Binder variants against a Marinospirillum GNAT acetyltransferase domain

The target is an acetyltransferase (GNAT) domain-containing protein from Marinospirillum.

Target sequence: MPVQIVEVNLQALEEHPDWRADLEKIYSEAESLRRSFEDQALEAPEFVEAVLEDQDSWFAGALFNDHLIGAVLVTQSQDSWYLRHLCVREVTRRRGVGSRLMALVASSARAKGLDVWVPGKQLTLADQMLVRRLGYTHHPETGDFLLESA

Starting minibinder sequence: DVRAIYFGAKTVEVFFDDGVSYRFPARAVRTANALAAAIPDPRHRAALARLVAEQAGMSFFPDAGDDDDYENYSYADFLR

Here is the predicted structure of the unmutated complex.
């Protein structure tokens, strides 16, 4: 699947205003995940806006045929990226889009010398097994998963 | 009933509250459903299967065949 990764921040939306609608469609399909964002219950437009207003956060988007079909929240803290709220459009699920997006984001972080964390809070067993298959190491003390840059 | 699950480099290990545990090669149990199906004791298998089912609508990476697809589909139709 020829999925491209793009960084989606406010500047990107000036050049691609249709991507905001794409993000809102993506996160409208993940209502339960949206509710866990920073322990706040937000509708998709408010969630998307809150991320875009945070200087340390952006979306890594999966771009296919000029539309975002999946996204993950990226937050940078010190020398690490933290990945949360991966969501793929329902109509494109089971086609490896989520796995591909995660792999491309990890490759980008590695190129920058950054570790990648997937916080374990609210990961289902299925999620944990996928993250493990992507090469992350489980830290049982916190439940978090780490992919080291080295 | 499920106490803990440990993800080693090449293994997955499931611990139950009664002290029983099972360890599988990771390549043999690649999905949560495969892990649950691999548990030989019917009570332990049912407990893990319930956990998997309870979490299906909460998934960070939704599995194929999520029973909540109809609700998500209807919501997406509303947004079109």
């Amino acid at each position: 699947m020829p999925v491209q990764i793009v960084e989606v921040n406010l500047q990107a939306l000036e050049e691609h205003p249709d991507w905001r609608a794409d993000l809102e469609k993506i996160y409208s399909e993940a209502e339960s995940l949206r509710r866990s964002f920073e322990d706040q219950a937000l509708e998709a437009p408010e969630f998307v806006e809150a991320v875009l207003e945070d200087q340390d956060s952006w979306f890594a988007g999966a771009l296919f045929n000029d539309h975002l079909i999946g996204a993950v929240l990226v937050t940078q803290s010190q020398d690490s990226w933290y990945l949360r709220h991966l969501c793929v459009r329902e109509v494109t699920r089971r086609r490896g889009v989520g796995s591909r997006l995660m792999a491309l984001v990890a490759s980008s972080a590695r190129a920058k010398g950054l570790d990648v964390w997937v916080p374990g809070k609210q990961l289902t067993l299925a999620d944990q097994m996928l993250v493990r298959r992507l090469g992350y190491t489980h830290h049982p003390e916190t439940g978090d998963f780490l992919l080291e840059s080295a | 009933d499920v106490r803990a699950i440990y993800f080693g480099a090449k293994t997955v290990e499931v611990f139950f509250d009664d002290g029983v545990s099972y360890r599988f090669p990771a390549r043999a149990v690649r999905t949560a459903n495969a892990l649950a199906a691999a548990i030989p004791d019917p009570r332990h298998r049912a407990a893990l299967a319930r956990l998997v089912a309870e979490q299906a609508g909460m998934s960070f990476f939704p599995d194929a065949g999520d029973d909540d697809d109809y609700e998500n589909y209807s919501y997406a139709d509303f947004l079109r």

All structures here are computed, so every effect on binding is a prediction rather than a measurement.

Once N72Y is introduced, the binder is predicted to hold the target about as before. Neither side chain makes lasting contact from this binder loop position. The pose shifts, with binder D63 meeting target R94 and binder F7 leaving target L125. The starting design stays.

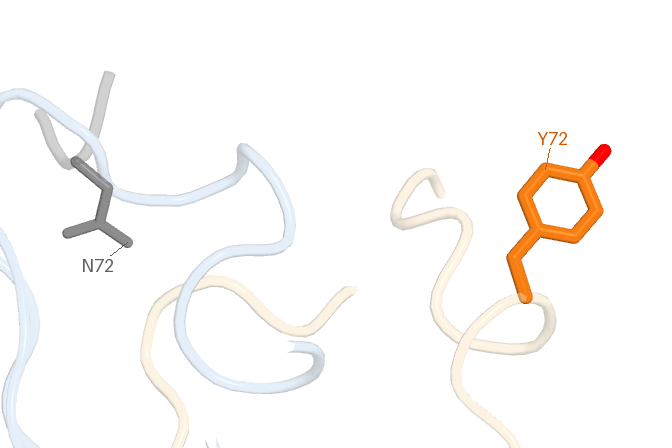
N72Y, with the old binder laid onto the new pose, the old side chain gray and the new orange; target residues, blue in close-ups, are too distant to appear. Each close-up shows one of several predicted models, with close polar atoms joined by dashes; the text counts only contacts that most of the models share.

Versus the best design so far, F60Y is predicted to bind better. In a binder loop, F60 lies against target L33, R84, H85, L86, L123 and D127. In a shifted pose, Y60 keeps target H85 and L123, reaches S32 and R35, hydrogen-bonds to Q122, and makes backbone hydrogen bonds with L86 and D127. This partly polar site may suit a side chain that can hydrogen-bond. F60Y is kept.

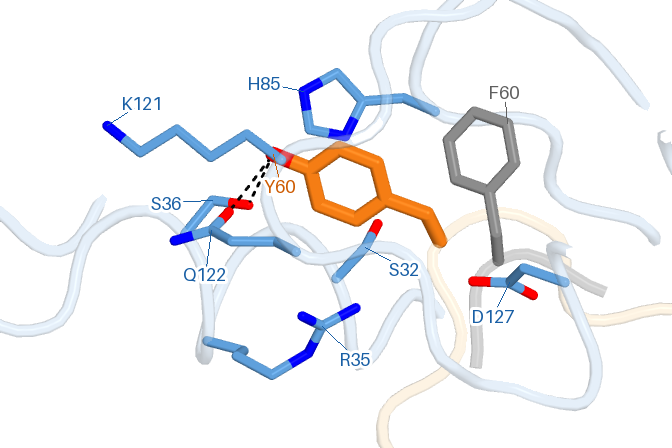
F60Y among target S32, R35, H85, Q122 and D127.

Next, A32P improves predicted affinity for the target. In the binder's first helix, alanine touches target L125 and A126, and proline adds M129. The compact nonpolar ring probably covers this hydrophobic patch more fully. A32P is carried forward.

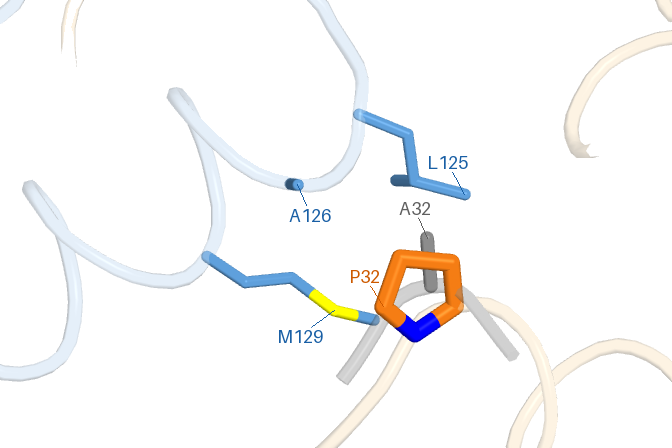
A32P beside target L125, A126 and M129.

Bearing P32Y/Q55H, the binder is predicted to bind far less strongly. No reliable pose emerges, so the new contacts are unknown. Tyrosine may be too bulky for the proline's site. Histidine, in the binder's second helix, may fail to replace Q55, which rests on target T124 and hydrogen-bonds to the L125 backbone. Either could be responsible, and both are dropped.

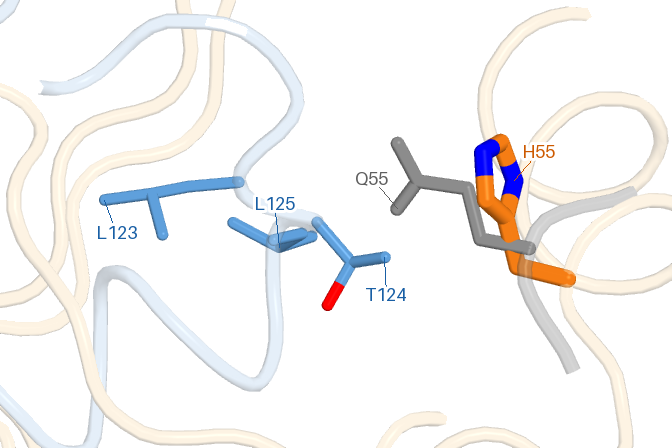
Q55H, laid onto the earlier design's pose, near target L123, T124 and L125.

In a word, the prediction for F61R is worse. From its binder loop, F61 nestles among target L86, M102, V118, L123 and L130, with its backbone hydrogen-bonded to D127. The pose moves, and R61 only grazes target R93. A charged side chain seems poorly matched to this hydrophobic pocket, and F61 stays.

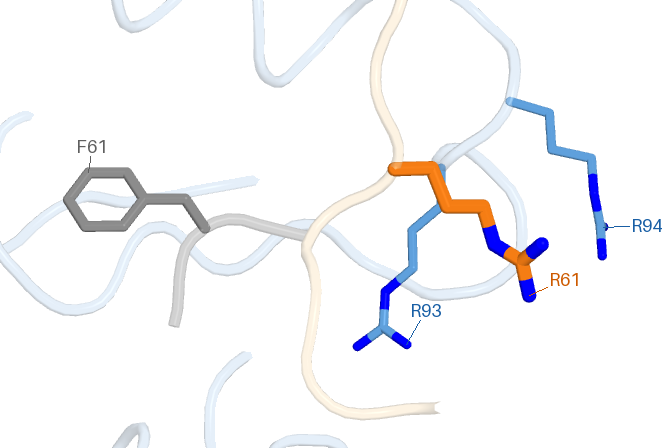
F61R near target R93 and R94, with the old binder laid onto the new pose.

With R30W/A64W/R80W in place, the modelled binder holds the target more loosely. These binder loop positions previously had faint contact at most. Now W30 meets target R133, W64 meets target L130 and W80 meets target H67, while binder L35 loses target L125. The contacts do not clearly explain the decline, and none of the tryptophans is kept.

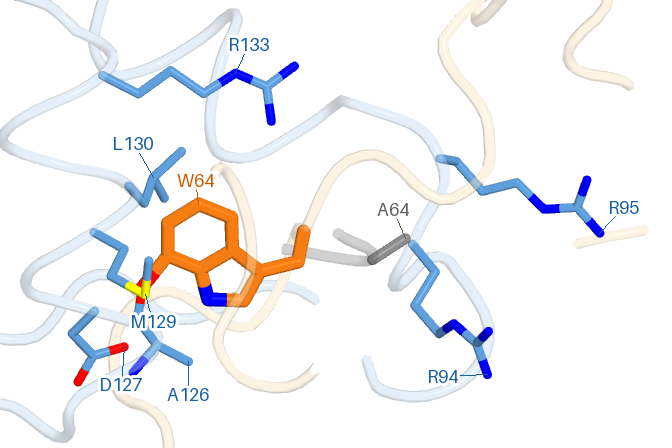
A64W with target R94, R95, D127, L130 and R133.

Against the best design so far, D63T is expected to bind about equally well. The binder's loop aspartate only brushes target R94, G96 and S99, and threonine brushes R94, so little appears to be at stake in this pose. D63 stays.

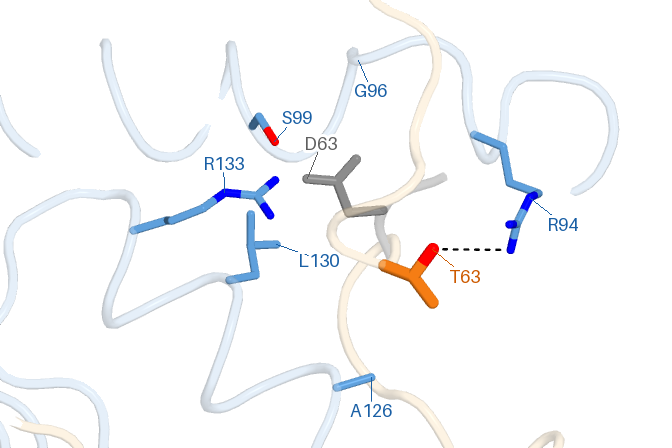
D63T with target R94, G96, S99 and L130.

The pair V12I/Y73E improves computed affinity. In the binder's second strand, I12 just reaches target M129 and R132, where valine had no lasting contact. At loop position 73, glutamate gives up tyrosine's faint touch on target R95. Elsewhere, binder D63 gains a hydrogen bond to the target R94 backbone, and binder Y75 meets target G96. The benefit could be direct or indirect, and neither mutation can be credited alone. Both are kept.

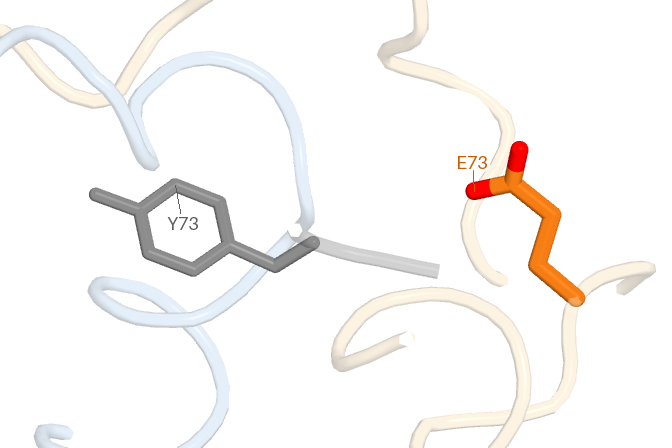
Y73E, with the old binder laid onto the new pose and no target residue near enough to draw.

Carrying F7D/D67H, the binder is predicted to bind far less strongly, and it cannot be placed with confidence. In the binder's first strand, F7 contacts target L125, Q128, M129, R132, H138 and F145, whereas the binder's loop residue D67 has no steady partner. Replacing that well-surrounded ring with a small charged group is the likelier cause, though it is not isolated. Both mutations are discarded.

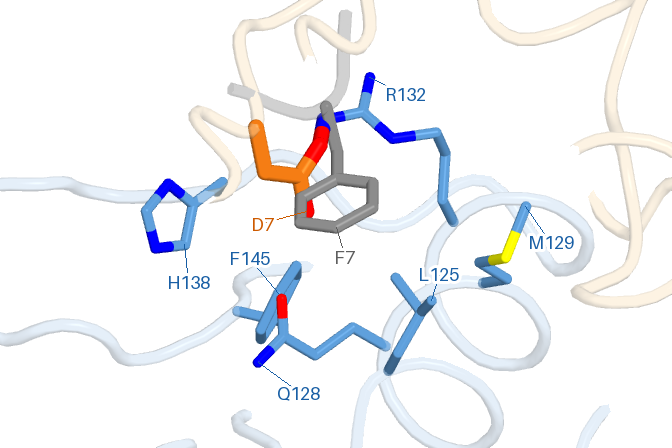
F7D among target L125, Q128, M129, R132, H138 and F145.

Summed up in a word, the predicted effect of D68Q is neutral. This binder loop position has no stable contact before or after. The pose shifts, and binder Y60 exchanges target L123 and D127 for A30, E31 and R93, perhaps an even trade. D68 stays.

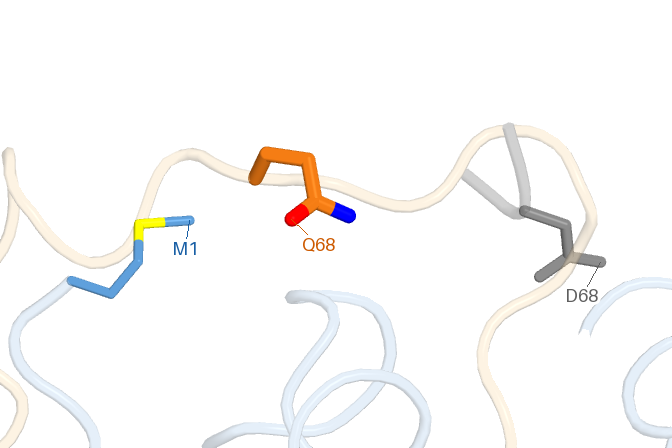
D68Q near target M1, with the old binder laid onto the new pose.

Once F7L/Y60K/Y75F is introduced, the binder is expected to bind more loosely. In a shifted pose, L7 lacks the ring's contacts with target L125 and M129. K60 makes backbone hydrogen bonds but leaves target H85, and F75, in the binder's third helix, loses target G96 and R100. Thinner packing at position 7 or a positive charge near target arginines could each contribute. None is kept.

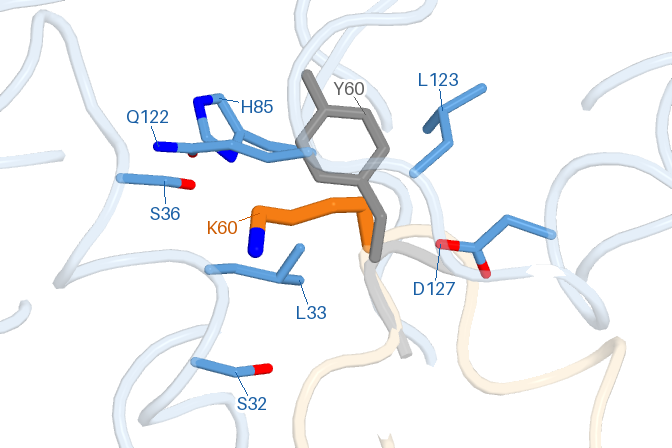
Y60K with target S36, H85, L123 and D127.

Compared with the best design so far, M58K/Y60D/P62Q binds better in the prediction. All three lie in the binder loop that carries F61. K58 trades a backbone hydrogen bond to target R34 for light contact with Q122 and T124. Where Y60 rested against target H85, D60 hydrogen-bonds to its side chain and backbone, and also pairs backbones with target L86. P62 simply touched target R93, whereas Q62 hydrogen-bonds to both R34 and R93. These polar groups plausibly complement the basic surroundings, though their separate contributions are unknown. All three are carried forward.

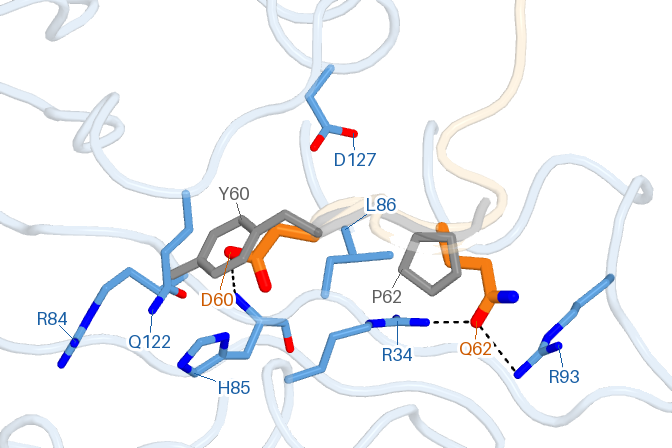
Y60D/P62Q with target R34, H85, L86, R93 and D127.

The pair F7I/Q62A weakens predicted affinity. As the pose shifts, I7 keeps target R132, F145 and the backbone hydrogen bond to H138, but loses L125, Q128 and M129. A62 cannot make glutamine's side-chain hydrogen bonds to target R34 and R93, and only skims D127 and L130. Either loss could matter, and F7 and Q62 stay.

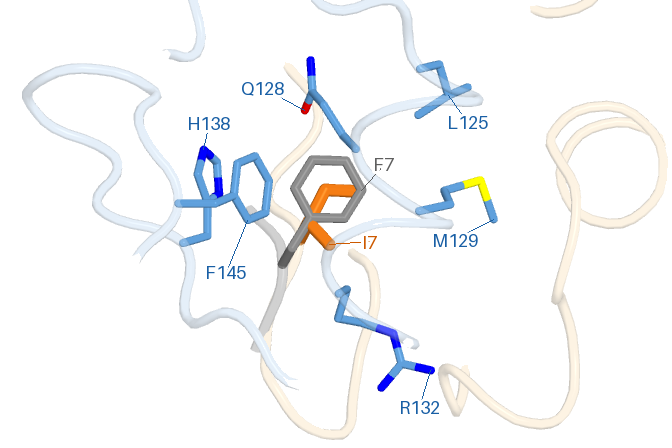
F7I among target L125, Q128, M129, R132, H138 and F145.

Bearing F61I/D63L/Y70F, the modelled binder binds less strongly. In an altered pose, I61 touches target L86, D127 and L130 but no longer reaches M102, V118 or L123. L63 loses aspartate's hydrogen bonds to the target R94 and G98 backbones, while binder loop residue F70 gains contact with target R133. An underfilled pocket at position 61 is one plausible cause. The set is dropped.

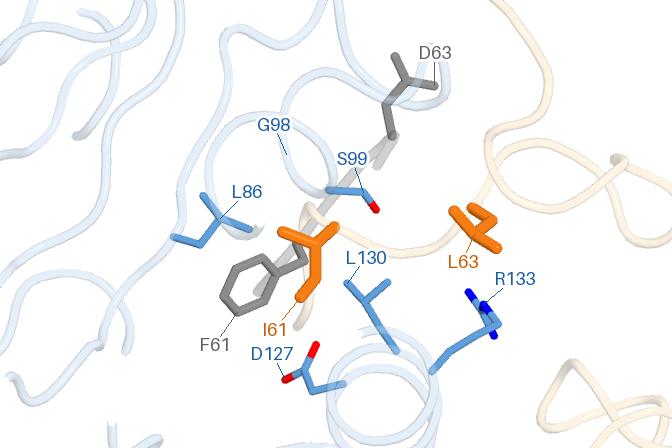
F61I/D63L near target L86, G98, S99, D127 and L130, with the old binder laid onto the new pose.

Versus the best design so far, D63A is predicted to bind about as well. Alanine gives up the hydrogen bonds to target R94 and G98 and lightly touches L86, V88 and G98. Binder Q62 also loses its bond to target R93. New contacts from binder Y75 and F78 to target L134 and A103, respectively, may compensate. D63 stays, though its hydrogen bonds appear dispensable.

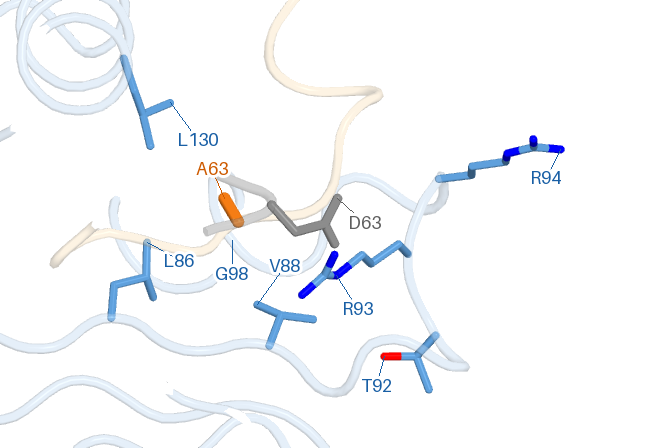
D63A with target L86, V88, R93, R94 and G98.

The mutation I5W lowers computed affinity. In the binder's first strand, tryptophan keeps isoleucine's contact with target L125 and adds a hydrogen bond to Q128. However, binder Y6 leaves target P140, binder F7 loses its backbone bond to target H138, and binder P32 leaves target L125. The large ring seems to unsettle its neighbours, and I5 stays.

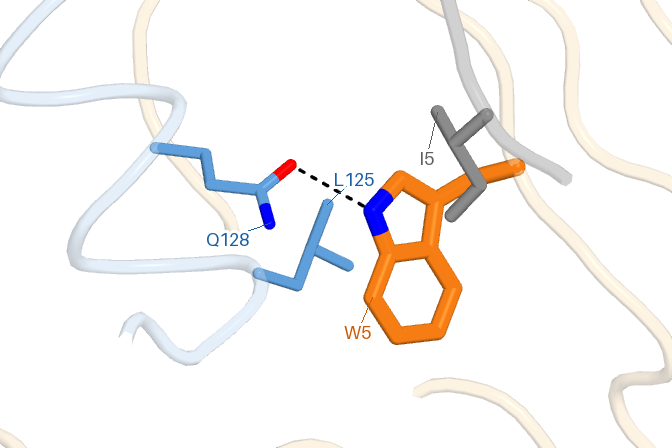
I5W beside target L125 and Q128.

Put briefly, the prediction for I12F/F61V/D63Q is far worse. F12 keeps target M129 and adds R132, but V61 loses target L86, M102, V118 and L123, touching only D127 and L130. Q63 retains target R93 without aspartate's hydrogen bonds. The pose shifts, and binder D60 loses its bond to the target H85 backbone. An emptied pocket would fit the other results at position 61, although the accompanying mutations may add to the loss. None is kept.

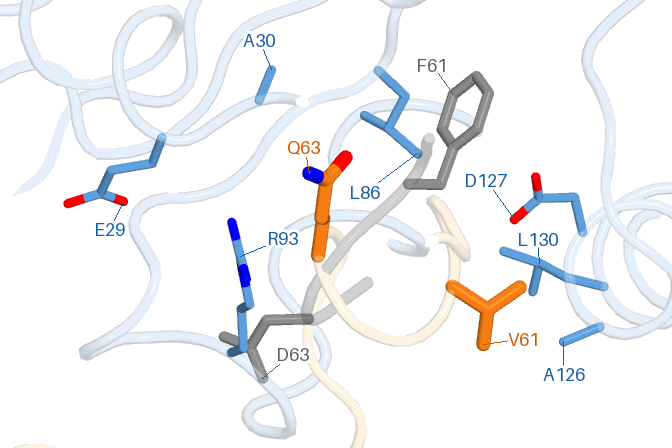
F61V/D63Q near target L86, R93, D127 and L130, with the old binder laid onto the new pose.

The best design overall carries V12I/A32P/M58K/F60D/P62Q/Y73E relative to the start. It is predicted to bind far better than the starting design, and its interface is modelled with confidence.

Final sequence: DVRAIYFGAKTIEVFFDDGVSYRFPARAVRTPNALAAAIPDPRHRAALARLVAEQAGKSDFQDAGDDDDYENESYADFLR

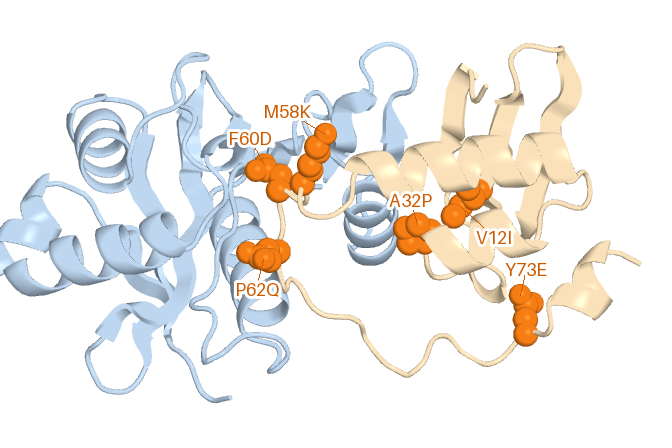
The final complex, with the target pale blue, the binder pale orange and side chains that differ from the start shown as orange spheres.

The predictions favor a binder anchored by phenylalanine at positions 7 and 61. F7 lies between the target helix bearing L125, M129 and R132 and the target strand residues H138 and F145. F61 fills the pocket lined by target L86, M102, V118 and L123. Every design replacing either ring fares worse, although only F61R tests a replacement alone. Around target L125, A126 and M129, the predictions favor modest nonpolar side chains, as in binder I5, I12, P32 and L35, with binder Q55 hydrogen-bonding to the target L125 backbone.

On either side of F61, the favored loop is polar, with D60 facing target H85 and Q62 facing target R34 and R93, a pairing whose gain is seen only together with K58. Binder positions 63, 68 and 72 tolerate the single mutations tried without benefiting. The predictions argue against charged or smaller side chains at the phenylalanine anchors, against extra bulk beside target L125, and against adding large aromatic residues merely to make more contact.